# Interface mutations in a nanobody designed against a Uma2 family endonuclease

The target is a Uma2 family endonuclease from Pseudomonadota: MSTSALLEPSATPALAVQPTIPTRHRWSVSEFQRMGETGFFDPESRLELIEGELFEMAPIGTFHASIVDILNRQFGRALEDSALVRIQNPIVLGGHTEPQPDLTLLRVRSYFEEHPHAEDVLLLVEVSDSTVQYDREIKLPLYARHAIPEVWLVIVPQRCIEVYRIPQPEYGDYQTRLHAREGVLAPVLLPRVEIRLDELFIY

The starting binder is a nanobody (VHH): QVQLVESGGGLVQAEGSLRLSCLVSGDNFNLYTLGWYRQAPGKQREFVARIFVNGDTDYADSVRGRFTISKDNSKKTLYLQMGSLQPEDTAVYYCRLAYAIEYWGQGTQVTVSS

Here is the predicted structure of the unmutated complex.
Amino acid sequence: MSTSALLEPSATPALAVQPTIPTRHRWSVSEFQRMGETGFFDPESRLELIEGELFEMAPIGTFHASIVDILNRQFGRALEDSALVRIQNPIVLGGHTEPQPDLTLLRVRSYFEEHPHAEDVLLLVEVSDSTVQYDREIKLPLYARHAIPEVWLVIVPQRCIEVYRIPQPEYGDYQTRLHAREGVLAPVLLPRVEIRLDELFIY
Amino acid sequence: QVQLVESGGGLVQAEGSLRLSCLVSGDNFNLYTLGWYRQAPGKQREFVARIFVNGDTDYADSVRGRFTISKDNSKKTLYLQMGSLQPEDTAVYYCRLAYAIEYWGQGTQVTVSS
Repeated sequence: MSTSALLEPSATPALAVQPTIPTRHRWSVSEFQRMGETGFFDPESRLELIEGELFEMAPIGTFHASIVDILNRQFGRALEDSALVRIQNPIVLGGHTEPQPDLTLLRVRSYFEEHPHAEDVLLLVEVSDSTVQYDREIKLPLYARHAIPEVWLVIVPQRCIEVYRIPQPEYGDYQTRLHAREGVLAPVLLPRVEIRLDELFIY
Repeated sequence: QVQLVESGGGLVQAEGSLRLSCLVSGDNFNLYTLGWYRQAPGKQREFVARIFVNGDTDYADSVRGRFTISKDNSKKTLYLQMGSLQPEDTAVYYCRLAYAIEYWGQGTQVTVSS
């Protein structure tokens, strides 16, 4: 029996609810951050907190890293001062989720005191090489539930970007889905920040 | 255009309660991170509470356990239920919405007398 099936706990023990089954502990972001700060986690592990559960990420491959480098360069040229680029660093989504997207474009402000929240994100990019199914089935609905405005899944083997726009948090999905394989792509919130796909997919 | 109308402020005795409301005009209420901030005379504006799109909440340590933030998507309204109020809670309280761009209300005065 899944603990998620018990999201609405009984407010009354009318006729005896049986509470003997242990429940999964749902880790908070603050608990996760405190464990990291005290050295609890293996420093070589790449961990994400997703809806209270810890996920260990695979090492980054060379195609993945190279795509991130090219995106960083193109965004760096195009953004000027209109947004900040964050590379493979955490964002905080509510109280129980802290992923590390491959790249985010953020509204300009200081992040010294806390990681960005969903409200700060203008664009989120995941680069998918061996993890396409995970990114589509776990990460994308997660981002939609937190109202991330636009998500790009860069599908390395297929040399395309799946573009998701107009989040629908109550459904965990996006209203529109596009495929971009050639030409120029820009985020809705940053329409002058153009990415040239023929300069990205050079392999 | 987004407009925010705060209400529910006023004068209250210590240990009393108030409920603040923030009515939001415009589309996309369900996409905002919503929050309350406050500014006491001579101090910087400070975080009080926020409620994320998924319903998770976050509180400043000084109000945790005494204040409750909530929202009603159908009424496009953000609430702050303030209990066990103390004189140090005296401030102008501001409603804030954020979804890539932030919007602020004009504030409502809360005064807690000893």

All structures and outcomes are computed rather than measured and may not reflect real binding. Numbering is sequential along each chain, and residues belong to the binder unless marked as the target's.

The site spans loops and helices. Leu31 (CDR1), Val53 (CDR2) and Tyr99 (CDR3) cover a largely nonpolar patch formed by target Ala147, Pro149 and Pro169. Thr33, Arg96, Ala98 and Ala100 surround target Glu119, while Phe52 and Asp56 meet the target loop from Gly94 to His96. Arg50 and Glu102 form salt bridges with target Glu114 and Arg107, respectively. Each design is compared with the baseline, the best design up to that point.

## 1. p.Thr33Tyr

In this model, p.Thr33Tyr appears to leave the binder far worse at binding the target. Thr33 rests against target Glu119, and the mutant has no reliable placement, possibly because the ring is too large for this space. The baseline stands.

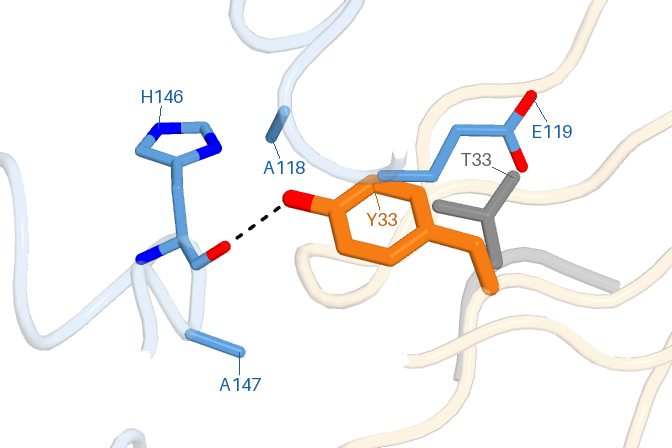
Mutation p.Thr33Tyr near target Glu119 and His146, with the old side chain gray, the new one orange and target residues blue. Dashes in these pictures mark polar contacts in a single prediction; only those that persist from model to model count as bonds in the text.

## 2. p.Tyr99Trp

Grafting p.Tyr99Trp onto the baseline improves its predicted grip. Tyr99 lies against target Ala147 and Pro149. Trp99 keeps the proline contact, reaches target Pro167 and hydrogen-bonds to the backbone of target Ala147. The indole plausibly suits this patch by combining a broad nonpolar face with an NH donor. Asn30 also gains a hydrogen bond to target Glu170. This design becomes the baseline.

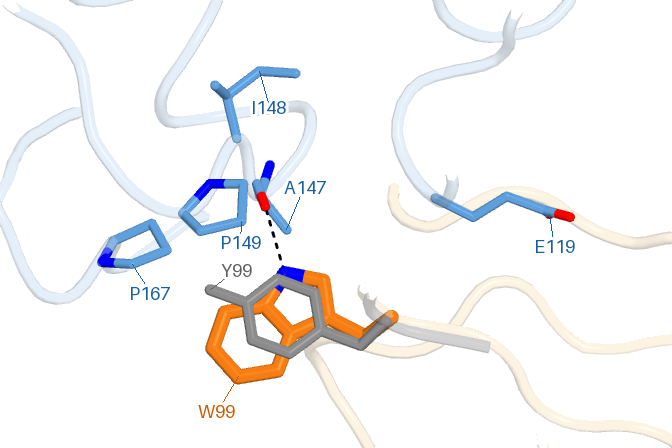
Mutation p.Tyr99Trp beside target Ala147, Pro149 and Pro167.

## 3. p.Thr33Tyr

With p.Thr33Tyr, now alongside Trp99, the modelled hold is much looser. Tyr33 retains threonine's contact with target Glu119 and adds target Ala118 and His146, hydrogen-bonding to the latter's backbone. These added contacts do not explain the loss, although crowding remains possible. Thr33 stays.

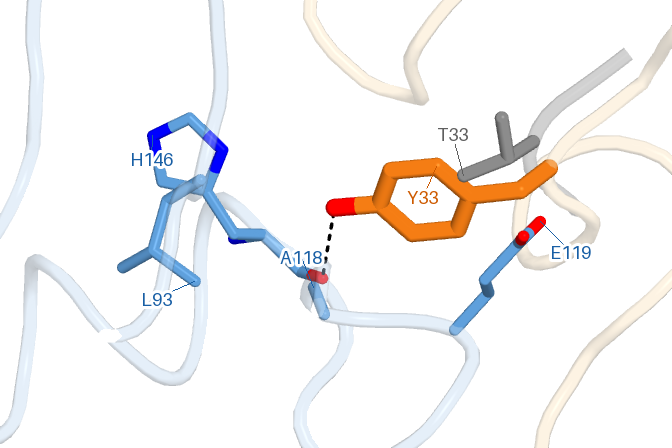
Mutation p.Thr33Tyr among target Ala118, Glu119 and His146.

## 4. p.Leu31Thr and p.Asn54Tyr

Together, p.Leu31Thr and p.Asn54Tyr leave predicted binding far weaker. In the baseline, Leu31 covers target Ala147 and Pro169, and Asn54 touches target His146. The mutant cannot be placed with confidence. Lost nonpolar surface at 31 or added bulk at 54 could be responsible, and neither mutation is kept.

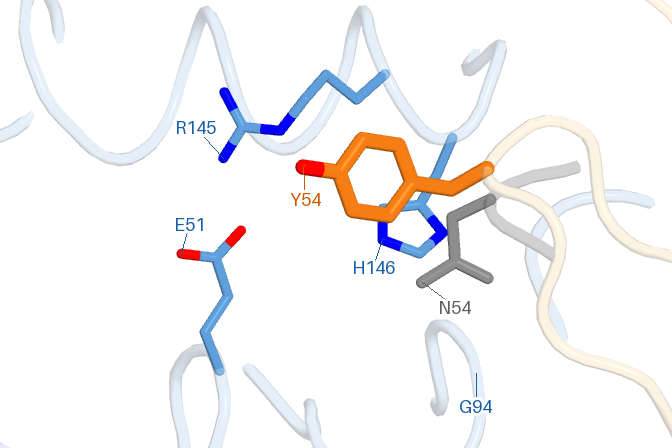
Mutation p.Asn54Tyr near target Arg145 and His146.

## 5. p.Val53Met

Introducing p.Val53Met greatly loosens the computed grip. Val53 nestles against target His146, Ala147 and Pro169, whereas methionine yields no dependable pose. Its long, flexible chain may fit poorly where a compact, branched one sits. Val53 is retained.

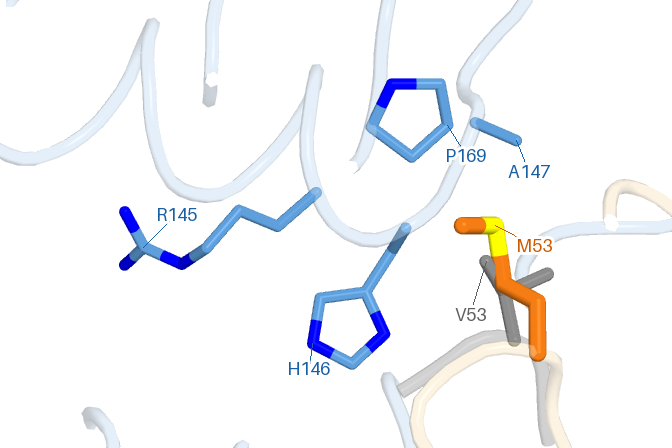
Mutation p.Val53Met beside target His146, Ala147 and Pro169.

## 6. p.Leu31Ser

The mutation is p.Leu31Ser, and the expected hold is much looser. Small, polar serine probably cannot replace leucine's packing against target Ala147 and Pro169, although the mutant's position is too uncertain to show this. Leu31 stays.

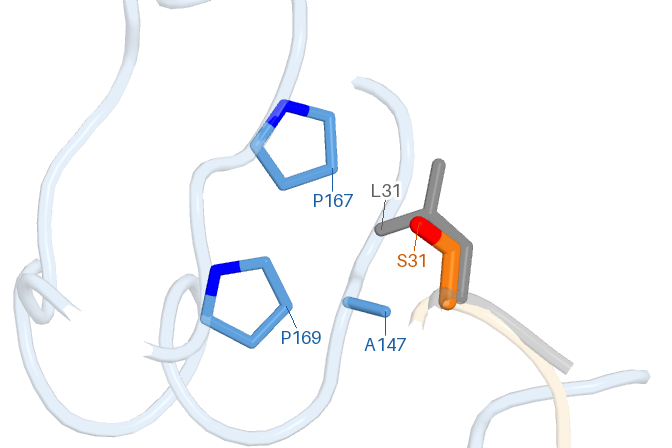
Mutation p.Leu31Ser, overlaid on the earlier pose, with target Ala147 and Pro169.

## 7. p.Phe52Tyr and p.Arg96Lys

In this model, p.Phe52Tyr with p.Arg96Lys makes a far poorer binder. Phe52 contacts target Gly94 and His117, and Arg96 forms a salt bridge with target Glu119. Both substitutions are conservative, yet no convincing complex emerges. The added hydroxyl or the lost guanidinium group could matter, and both mutations are dropped.

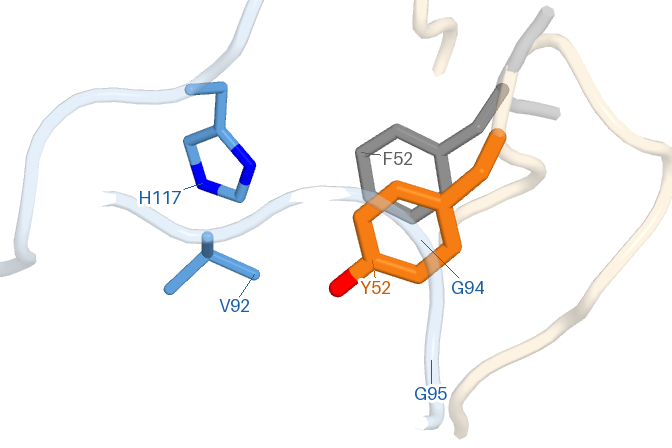
Mutation p.Phe52Tyr near target Gly94 and His117.

## 8. p.Thr33Arg and p.Ala100Trp

Adding p.Thr33Arg and p.Ala100Trp sharply weakens the predicted grip. Both original residues meet target Glu119, Thr33 through packing and Ala100 through a hydrogen bond between backbones. The mutant's pose is unresolved, and either large side chain might crowd this region. The baseline is unchanged.

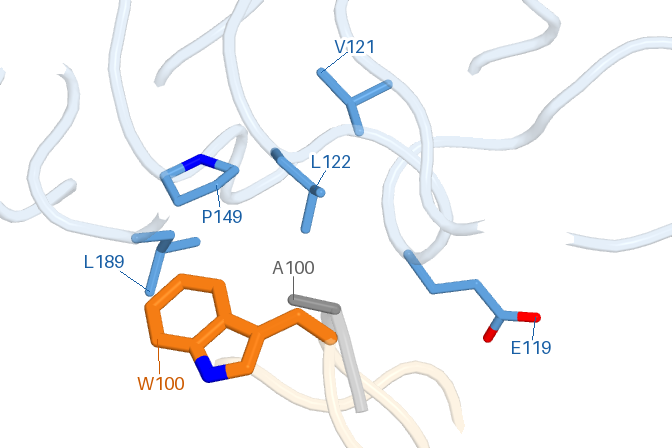
Mutation p.Ala100Trp with target Glu119, Leu122 and Leu189.

## 9. p.Asn54Leu and p.Asp56Ser

With p.Asn54Leu and p.Asp56Ser, the computed hold is looser. In the baseline, Asn54 touches target His146, while Asp56 contacts target Gly94 and hydrogen-bonds to the backbone of target Gly95.

The mutant docks differently. Leu54 lies against target Leu140, Pro141, Tyr164 and Asp173, and Ser56 hydrogen-bonds to target Tyr171 and Asp173. One or both original residues may therefore help set the binder's orientation, and both are retained.

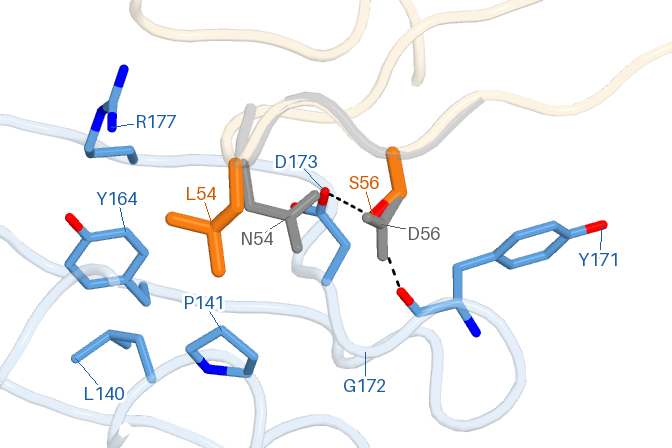
Mutations p.Asn54Leu and p.Asp56Ser near target Leu140, Tyr164 and Asp173, with the old binder overlaid on the new pose.

## 10. p.Arg50Asn and p.Ala100Arg

The pair p.Arg50Asn and p.Ala100Arg leaves modelled binding far worse. No trustworthy pose results. Neutral asparagine cannot reproduce the salt bridge from Arg50 to target Glu114, and Arg100 brings bulk and charge to a position that pairs with the backbone of target Glu119. Either could contribute, and neither is kept.

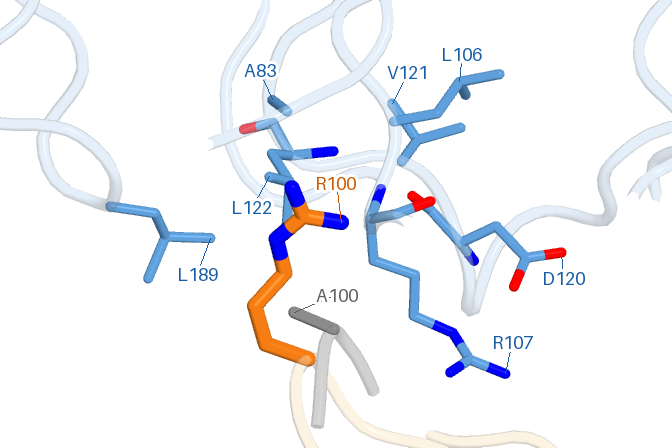
Mutation p.Ala100Arg, overlaid on the earlier pose, with target Arg107, Leu122 and Leu189.

## 11. p.Ala98Lys

Grafting p.Ala98Lys onto the baseline greatly loosens its predicted grip. Ala98 sits against target Glu119. Although lysine offers a complementary charge, the mutant has no well-defined placement, suggesting that space matters more than charge here. Ala98 stays.

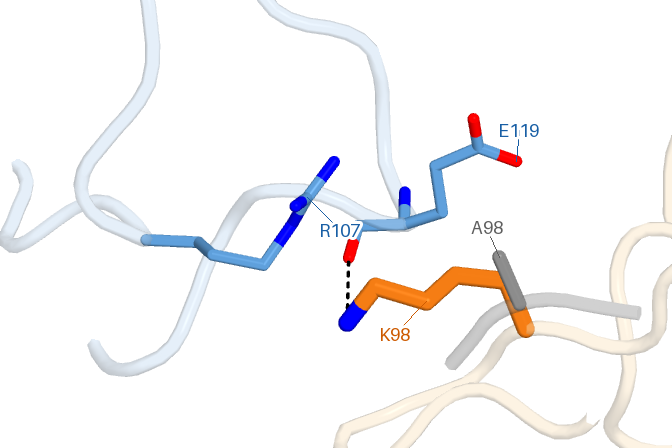
Mutation p.Ala98Lys near target Arg107 and Glu119.

## 12. p.Asn54Asp and p.Trp99Tyr

The mutations are p.Asn54Asp and p.Trp99Tyr, and the expected hold is much looser. Asp54 still touches target His146, but Tyr99 loses the hydrogen bond to target Ala147 and the contact with target Pro167. Reversing design 2 probably explains part of the decline, and the new charge at 54 may add to it. The baseline stands.

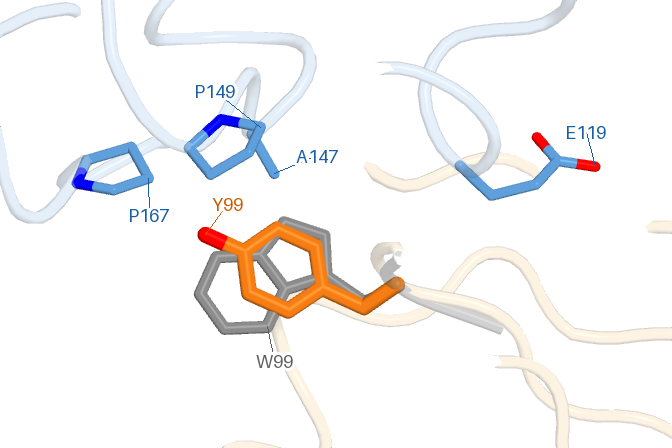
Mutation p.Trp99Tyr beside target Ala147, Pro149 and Pro167.

## 13. p.Arg96Val

In this model, p.Arg96Val appears to leave the binder far worse at binding. Arg96 pairs with target Glu119 while lying near the like charge of target Arg107. Valine can make neither interaction and gives no reliable complex, so the salt bridge probably outweighs any repulsion. Arg96 is retained.

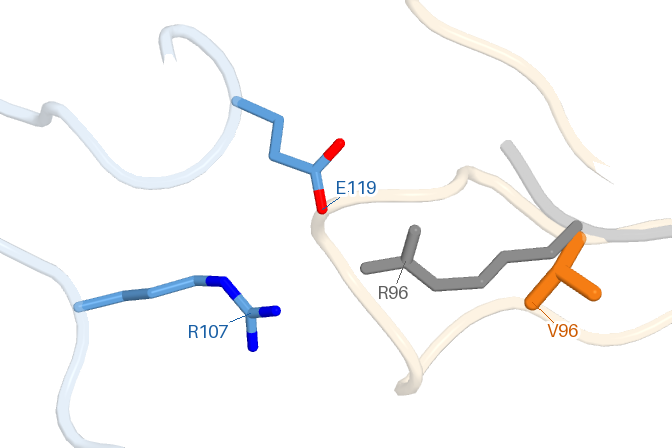
Mutation p.Arg96Val, overlaid on the earlier pose, with target Arg107 and Glu119.

## 14. p.Ala100Val and p.Glu102Asp

Adding p.Ala100Val and p.Glu102Asp improves the computed grip. Val100 preserves alanine's backbone hydrogen bond with target Glu119 and gains packing against target Leu122 and Leu189. The shorter Asp102 keeps the salt bridge to target Arg107, and Thr33 gains a hydrogen bond to target Glu119. Added hydrophobic contact is a plausible cause, but neither mutation is tested alone. Both enter the baseline.

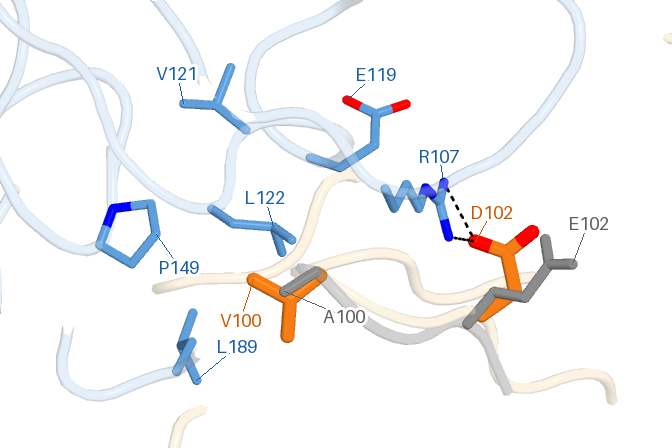
Mutations p.Ala100Val and p.Glu102Asp with target Arg107, Glu119, Leu122 and Leu189.

## 15. p.Val53Leu

With p.Val53Leu, the predicted hold is looser. Leucine touches target His146, Ala147 and Pro169 just as valine does, so the contacts offer no explanation. Taken with the methionine result, this suggests that longer side chains fit less well. Val53 stays.

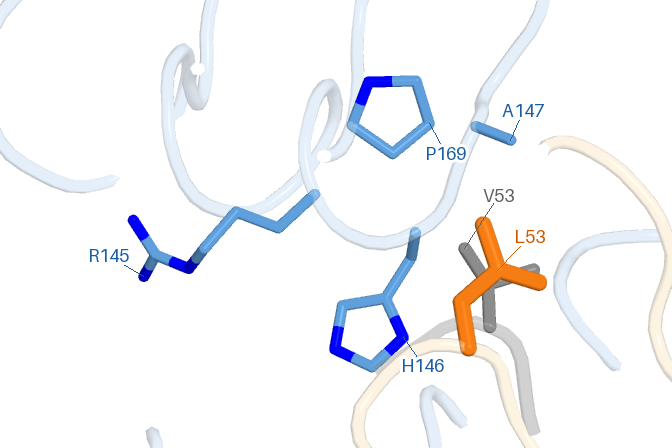
Mutation p.Val53Leu beside target His146, Ala147 and Pro169.

## 16. p.Asp56Glu

In this model, p.Asp56Glu leaves binding about the same. Both acids hydrogen-bond to target His96 and the backbone of target Gly95. Glutamate adds a salt bridge to target Arg26, while its packing moves from target Gly94 and Gly95 to target His96. The gains and losses may cancel, and Asp56 remains.

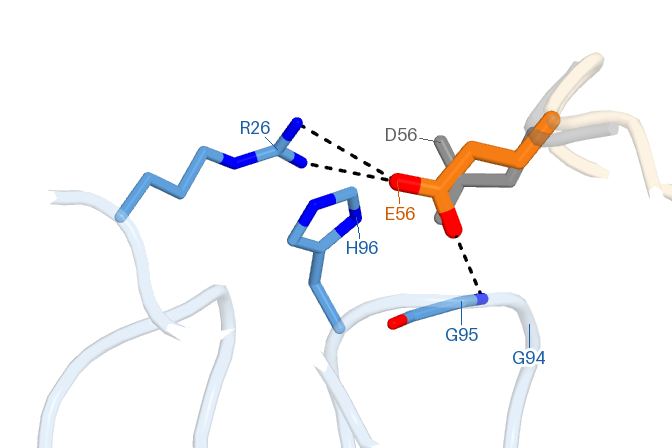
Mutation p.Asp56Glu with target Arg26, Gly95 and His96.

## 17. p.Asp102Trp

Introducing p.Asp102Trp greatly loosens the modelled grip. The salt bridge to target Arg107 disappears, and tryptophan only grazes target Arg109. The binder shifts, and Val100 loses its hydrogen bond to target Glu119 and its contact with target Leu122. The acid therefore seems to anchor this end of CDR3, and it is kept.

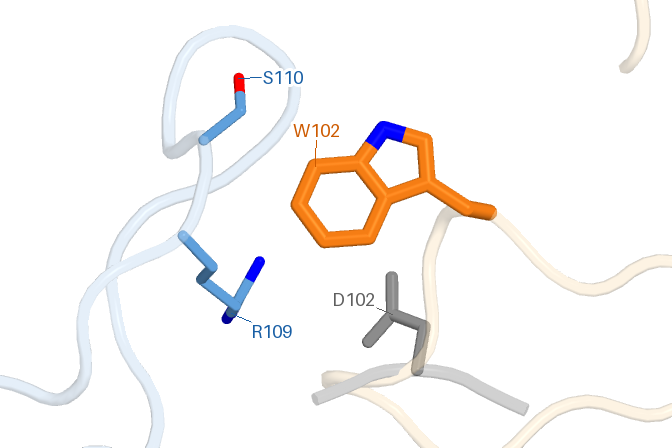
Mutation p.Asp102Trp near target Arg109 and Ser110, with the old binder overlaid on the new pose.

## Final design and interface preferences

The best overall is design 14, which carries p.Tyr99Trp, p.Ala100Val and p.Glu102Asp: QVQLVESGGGLVQAEGSLRLSCLVSGDNFNLYTLGWYRQAPGKQREFVARIFVNGDTDYADSVRGRFTISKDNSKKTLYLQMGSLQPEDTAVYYCRLAWVIDYWGQGTQVTVSS

Its predicted binding is far better than that of the starting nanobody, and its interface is modelled with confidence.

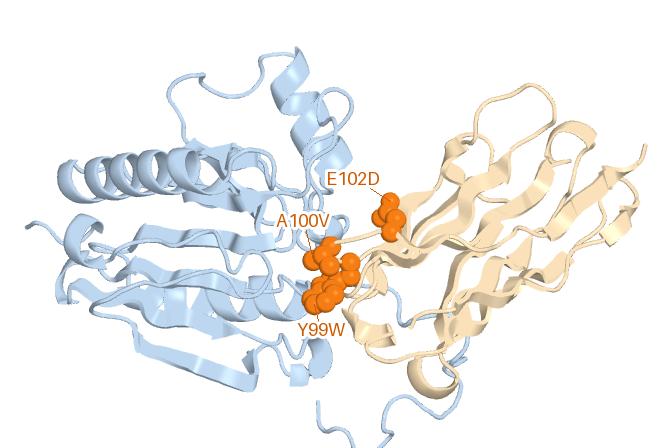
The final complex, with the target pale blue, the binder pale orange and the side chains that differ from the start as orange spheres.

The predictions favor a binder that surrounds target Glu119 with arginine at 96, small side chains at 33 and 98, and a backbone hydrogen bond from 100. On the patch around target Ala147, they favor leucine at 31, compact valine at 53 and tryptophan at 99. Valine at 100, reaching target Leu122 and Leu189, is favored jointly with aspartate at 102, facing target Arg107. Either acid serves at 56. Arg50, Phe52 and Asn54 also make interface contacts, although their roles are tested only in paired mutations.

The predictions disfavor bulk at 33 or 98, longer chains at 53, a small polar residue at 31, and loss of the salt bridges at 96 or 102.